# A helical minibinder against the UPF0235 protein Acid_4414

## The starting interface

The starting design was a 92-residue minibinder that laid its third and fourth helices across strands and adjoining loops of its target, the bacterial UPF0235 protein Acid_4414. All structures and binding outcomes described here were computed by a model, and none was measured.

Target sequence: MARLTVRVHPRARRSEITGRLGDAWKLALAAPPVDGKANDECVRFLAGWAGVPRSRVRIVTGLTSRIKVVEIEGVPQEDLERRLKASP

Starting design: SGELEVSEAEVERILEAYRRAAAASRRYQRRYARLSPEEQRSLARDLREDIVEALRVGLDPLEVLKSAAEDYPELKPVAEDVIRAARRIAAQ

A model of the two together, with the target as the first chain:
Amino acid sequence: MARLTVRVHPRARRSEITGRLGDAWKLALAAPPVDGKANDECVRFLAGWAGVPRSRVRIVTGLTSRIKVVEIEGVPQEDLERRLKASP
Amino acid sequence: SGELEVSEAEVERILEAYRRAAAASRRYQRRYARLSPEEQRSLARDLREDIVEALRVGLDPLEVLKSAAEDYPELKPVAEDVIRAARRIAAQ
């Protein structure tokens, strides 16, 4: 079980991890800032990025916040952090 | 969950440090004046919400405030300097 804290920036042209924010990461989302759509895009993007099915990705806090804590099953925390640090 | 309890006093202290830093910066004030009234209200709401959420999850609220200011293109060139000043004020 890996855990990731993101600050979401909605209405992007494409979804991408755009940089660090202390111990969290900036996440651009190609979705409007309405709760259901931004959250769905967050889960969709992170699942694809992590290489797991959507069912293994959950927003555990921040469903109505720009700052979200996301859990990802099937990825060790060390592997998640390595992928994050390799991101441009 | 992993959420922390958020003190309203701490939220207000951090927001006040930001406001003092912003008030002392002519570059910031000039750019802030270019924001529409709606953008000014949205900025005020975003800053407070982001402080609360940063404290709730254990992030540095001043780093989160820098990101919140950078969401407004007019403020992006001055955000880092204002946050650096706010950090000095908050450390007093």

On binder helix 3, Asp46, Glu49 and Asp50 formed salt bridges with target Arg66, and Asp50 also paired with target Arg7. On helix 4, Asp71 engaged target Arg7 and His9, Glu70 paired with target Lys26, and Ser67 lay against target Arg7 and Leu21. Binder Glu53, Val64 and the loop residue Leu59 gathered around target Ile67. Each candidate was made from, and compared with, the best design so far, termed the baseline.

## Helix 4 and target Arg7

The first candidate changed Glu3 to His, Glu63 to Trp and Asp71 to Tyr, and was predicted to bind worse. His3 gained a hydrogen bond to target Thr61, and Trp63 settled against target Leu21. Tyr71, however, gave up the salt bridge to target Arg7 and the hydrogen bond to target His9, while binder Ser67 switched from that arginine to the histidine. The losses around Arg7 probably outweighed the gains.

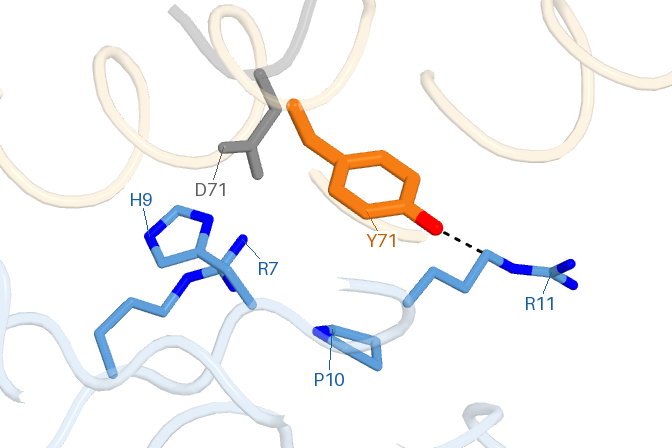
Asp71 to Tyr beside target Arg7, His9 and Arg11, with the old side chain in gray, the new one in orange and target residues in blue. Only one of the repeated predictions is pictured each time, with dashes for its possible hydrogen bonds; the text goes by what most predictions agree on, which may be fewer bonds.

Changing Ala44 to Arg, Asp46 to Glu and Ser67 to Val raised computed binding. Arg44 had no lasting contact with the target, and Glu46 kept the salt bridge to target Arg66 but lost a backbone hydrogen bond. Val67 traded serine's hydrogen bond to target Arg7 for packing that extended beyond Arg7 and Leu21 to target Lys26. A compact nonpolar group may suit the leucine and the hydrocarbon stems of these basic residues, although its effect was not isolated. This candidate became the baseline.

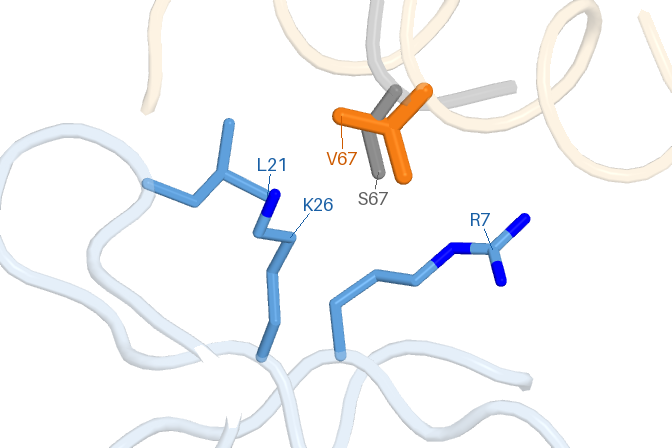
Ser67 to Val among target Arg7, Leu21 and Lys26.

## The binder loops and the surroundings of target Ile67

A single change, Leu59 to Gln, was expected to reduce affinity sharply. From the loop between helices 3 and 4, leucine had rested on target Ala24 and Ile67; with glutamine, the binder could no longer be placed reliably. A polar amide is presumably a poor cover for this hydrophobic patch.

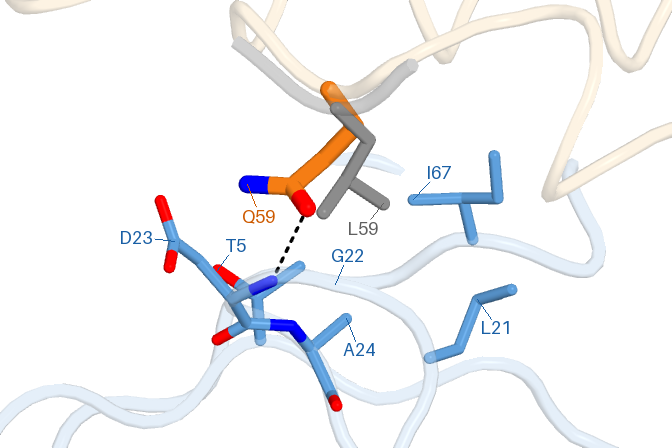
Leu59 to Gln near target Asp23, Ala24 and Ile67.

With Gly2 to His, Glu49 to Asp and Glu63 to Lys, computed binding went down. His2, near the amino terminus, only grazed target Arg3. Position 49 had no persistent contact in either design, and position 63 merely brushed target Leu21 in both. The contacts did not explain the decline.

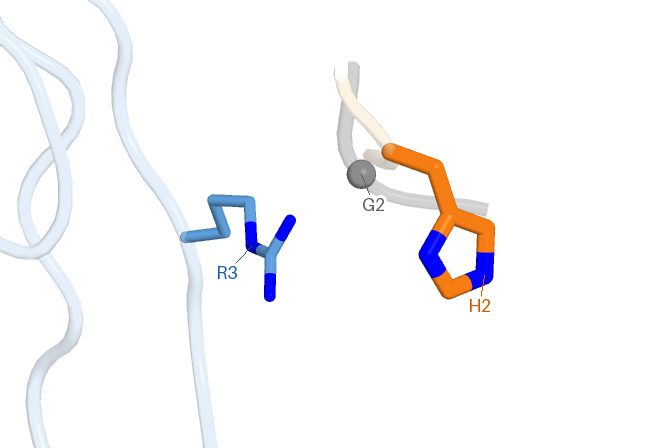
Gly2 to His next to target Arg3.

The candidate combining Glu46 to Asp, Glu49 to Gln and Leu59 to Phe was much less likely to bind. Its placement was uncertain, so the baseline's contacts with target Arg66, Ala24 and Ile67 could not be followed. Since Asp46 had engaged the target in the starting design, the bulky ring at position 59 was a more plausible cause.

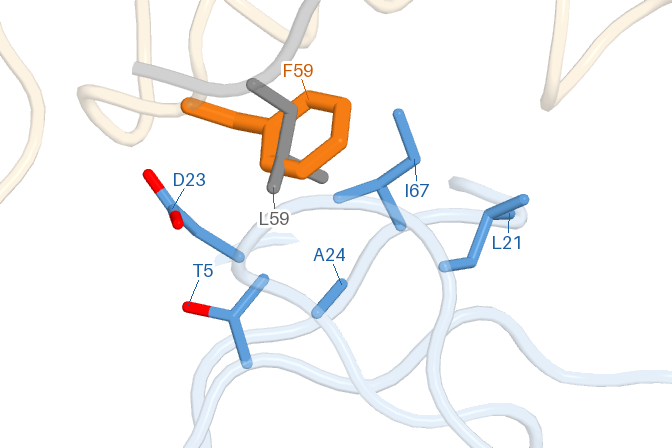
Leu59 to Phe with target Leu21, Ala24 and Ile67.

Glu53 to Phe, Val64 to Glu and Ala68 to Glu were together predicted to be very harmful. Glu53 and Val64 had flanked target Ile67, and Ala68 had lain just within reach of target Arg7. No dependable complex emerged. Placing a carboxylate at position 64 against the isoleucine could have been costly, as could crowding by Phe53.

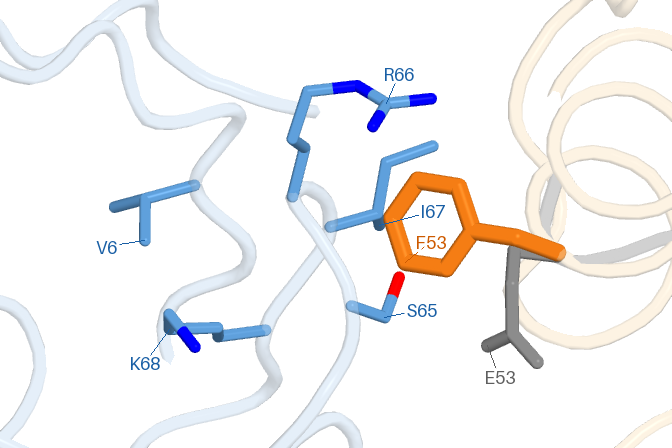
Glu53 to Phe, overlaid on the earlier design's pose, with target Ser65, Arg66 and Ile67.

Computed binding fell steeply for Glu53 to Lys, Leu59 to Ile and Asp71 to Asn. The model found no convincing arrangement, leaving only the old contacts as a guide. Asn71 removed the charge that had paired with target Arg7, Lys53 brought a positive charge near a basic surface, and Ile59 reshaped the side chain covering target Ala24. Any of these might have contributed.

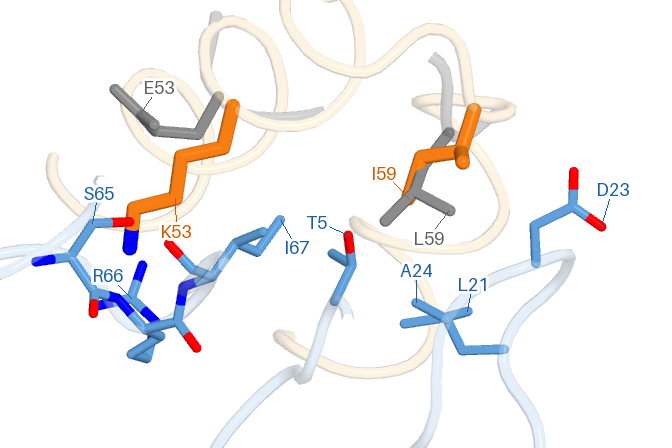
Leu59 to Ile and Glu53 to Lys, overlaid on the earlier design's pose, with target Ala24, Ser65, Arg66 and Ile67.

The next candidate carried Glu49 to Tyr, Val57 to Ile and Leu59 to Ile, and was predicted to bind far worse. Glu49 had lacked a stable partner in the baseline, whereas Val57 and Leu59 had both leaned on target Ile67. The new binding mode was unresolved. Both isoleucines preserved hydrophobicity, which suggested that shape also mattered here, although an effect of Tyr49 could not be excluded.

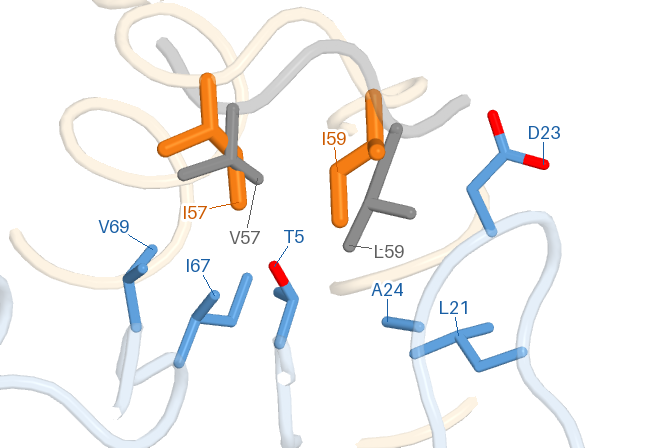
Leu59 to Ile and Val57 to Ile near target Ala24, Ile67 and Val69.

## The patch formed by target Arg7, His9 and Arg66

Glu3 to Leu, Ile51 to Val and Asp71 to Glu were jointly expected to enhance affinity. Leu3 lay against target Thr61 as glutamate had, and position 51 stayed out of the interface. Glu71 retained the salt bridge to target Arg7 and the hydrogen bond and packing with target His9, while binder Glu46 gained a backbone hydrogen bond to target Arg66. The longer acid may have let the helices sit more comfortably, but no single change could be credited. All three entered the baseline.

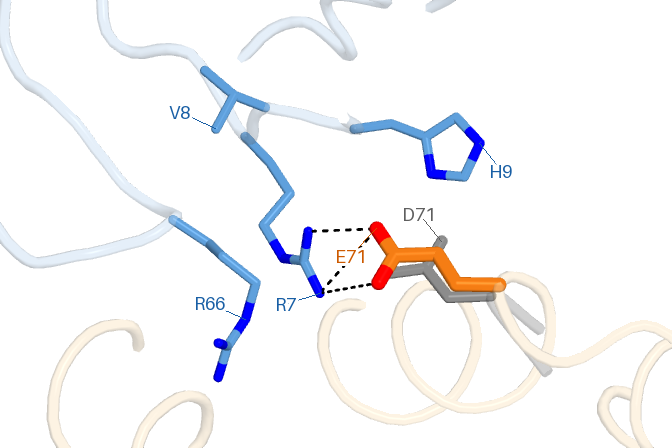
Asp71 to Glu with target Arg7, His9 and Arg66.

Changing Asp50 to Leu, Glu53 to Met and Glu71 to Asp greatly lowered computed binding. Leu50 and Met53 both touched target Ile67, but the salt bridges from position 50 to target Arg7 and Arg66 disappeared. Binder Glu46 and Glu49 also lost contacts with Arg66. Although Asp71 reached both arginines, it apparently could not replace the acidic network on helix 3.

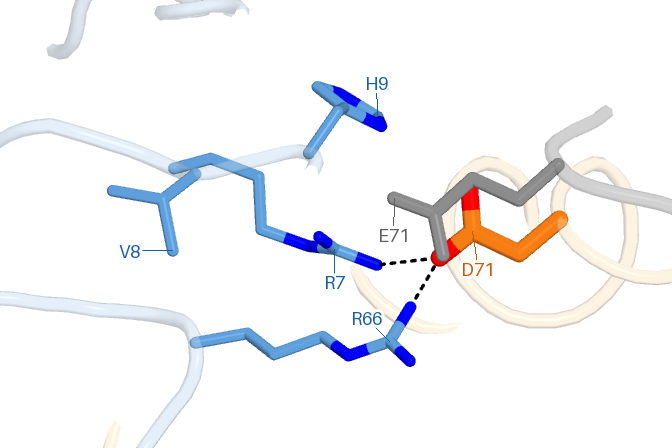
Glu71 to Asp beside target Arg7, His9 and Arg66.

Val57 to Thr, Glu63 to Met and Glu71 to Tyr made binding much less likely, by the model, which gave no trustworthy orientation. Tyrosine could not reproduce the charge pairing with target Arg7, and threonine put a hydroxyl where valine had met target Ile67. Position 63, previously only at the margin of target Leu21, seemed a less likely cause.

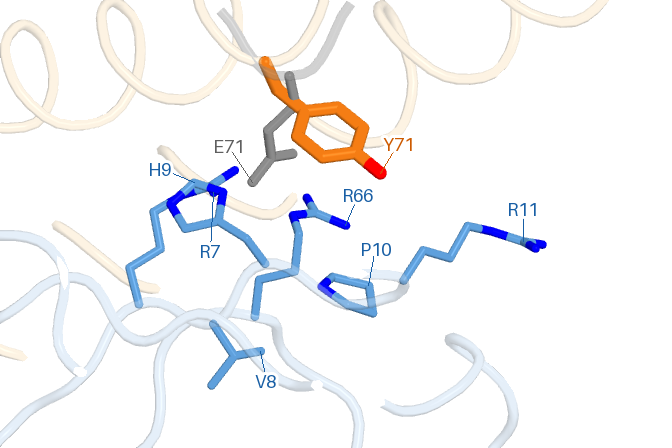
Glu71 to Tyr near target Arg7, His9, Arg11 and Arg66.

A candidate with Leu3 to Ala, Ala54 to Ser and Glu71 to Lys was predicted to bind far worse and had no well-defined position on the target. Ala3 shortened the side chain that had met target Thr61, and Ser54 added polarity at the edge of target Ile67. The clearest suspect was Lys71, whose positive charge would tend to repel target Arg7.

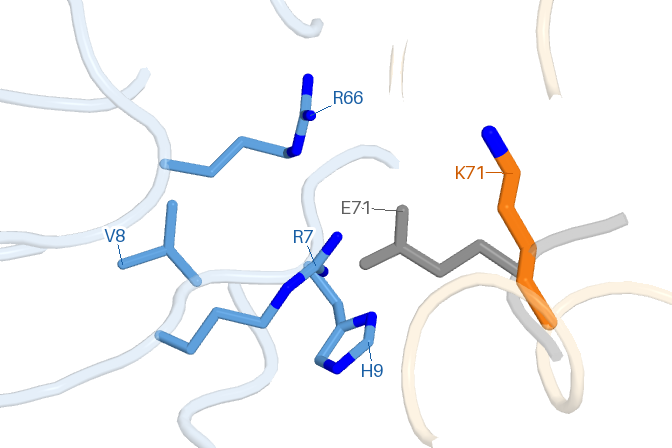
Glu71 to Lys with target Arg7, His9 and Arg66.

## Packing around target Leu21 and Ala24

Glu63 to Arg, Val67 to Leu and Glu71 to Asp were expected to reduce affinity substantially. Arg63 only skimmed target residues 20 to 22, and Leu67 kept valine's partners. Asp71 retained its polar bonds but no longer packed against target His9, and binder Val64 lost contact with target Leu21. The larger leucine and shorter acid may have unsettled helix 4, though such modest differences hardly explained the size of the drop.

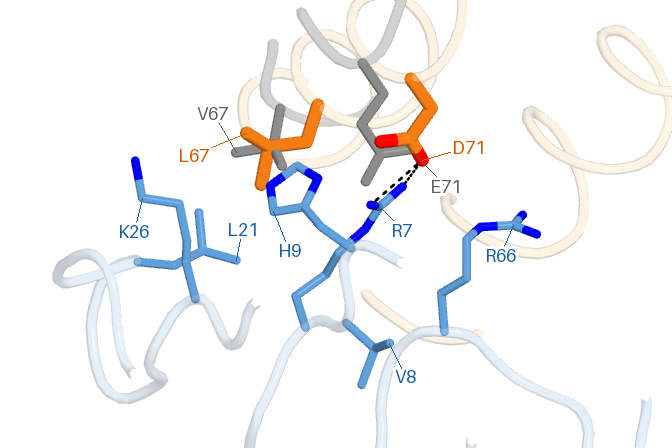
Val67 to Leu and Glu71 to Asp among target Arg7, His9, Leu21 and Lys26.

The combination of Glu46 to Ile, Leu59 to Asn and Val67 to Ile was predicted to be strongly harmful. In the baseline, these positions had met target Arg66, Ala24 and the surface around Leu21, respectively; the new complex was too uncertain to interpret. Asn59 resembled the polar glutamine tried alone and might have sufficed to cause the loss, so isoleucine at binder position 67 could not be judged separately.

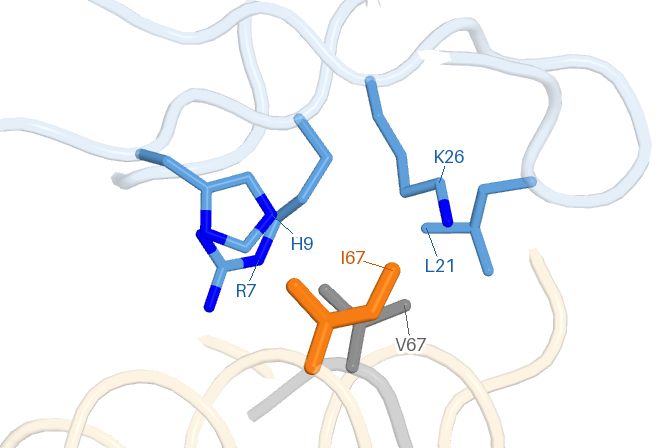
Binder Val67 to Ile near target Arg7, Leu21 and Lys26.

## Helix 3 along target Ser65 to Ile67

With Glu46 to Asp, Glu49 to Ile and Ala54 to Gly, the design was predicted to bind worse. Asp46 formed a salt bridge with target Arg66 but lost the backbone hydrogen bond, and Ile49 gave up the salt bridge that Glu49 made to that arginine in this baseline. Gly54 remained marginal to target Ile67, though glycine may have made the helix less stable.

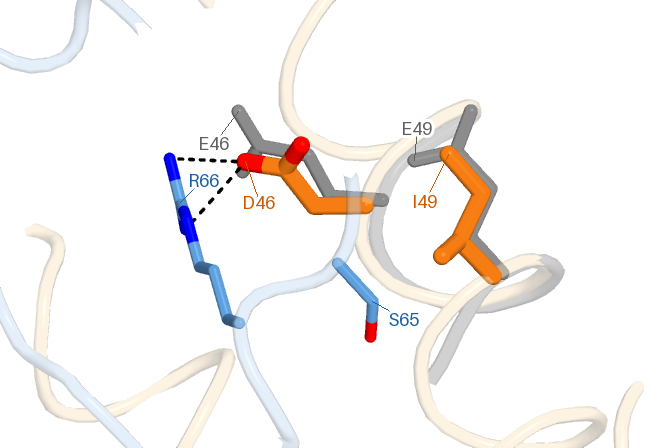
Glu46 to Asp and Glu49 to Ile beside target Ser65 and Arg66.

Glu53 to Ala, made alone, was predicted to be helpful and was kept. Alanine stayed against target Ile67 while dropping the contact with target Ser65. Glutamate had formed no salt bridge here, so a small, helix-favoring residue may have preserved the useful packing without holding a charge beside a hydrophobic group. This reading was consistent with the earlier candidates bearing the larger Phe, Lys or Met, although each included other changes.

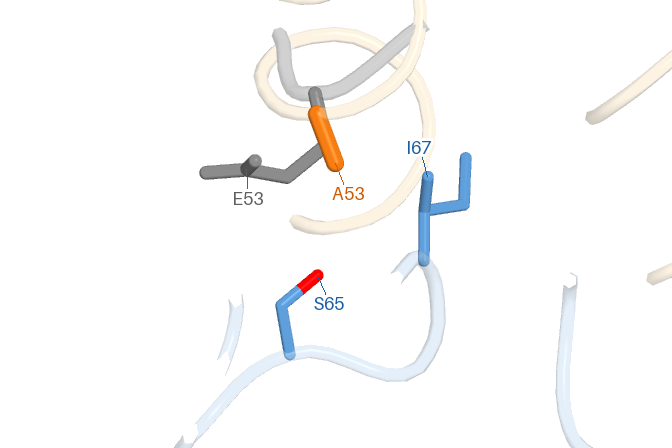
Glu53 to Ala with target Ser65 and Ile67.

## The interface as a whole

The Ala53 candidate was the best overall and was predicted to bind far better than the starting design. It had accumulated Leu3, Arg44, Glu46, Val51, Ala53, Val67 and Glu71, and its interface was modelled with confidence.

Final design: SGLLEVSEAEVERILEAYRRAAAASRRYQRRYARLSPEEQRSLRRELREDVVAALRVGLDPLEVLKVAAEEYPELKPVAEDVIRAARRIAAQ

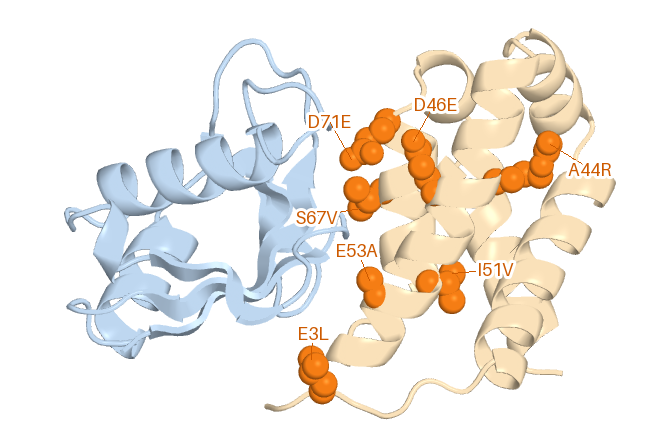
The final complex, with the target in pale blue, the binder in pale orange and side chains that differ from the start as orange spheres.

The predictions favored an acidic network beside a closely fitted hydrophobic patch. Binder Glu46, Glu49 and Asp50 held target Arg66, Asp50 and Glu71 paired with target Arg7, and Glu71 also engaged target His9. Around target Ile67, they favored a small alanine at binder position 53, valines at 57 and 64, and leucine at 59, which also covered target Ala24. Binder Val67 supplied compact packing against target Arg7, Leu21 and Lys26, while Leu3 rested on target Thr61.

Only the preferences for alanine over glutamate at position 53 and for leucine over glutamine at 59 were isolated. With that limit, the predictions argued against removing the negative charge at binder position 50 or 71, placing polar groups at 57, 59 or 64, and introducing larger or differently branched side chains into the hydrophobic patch.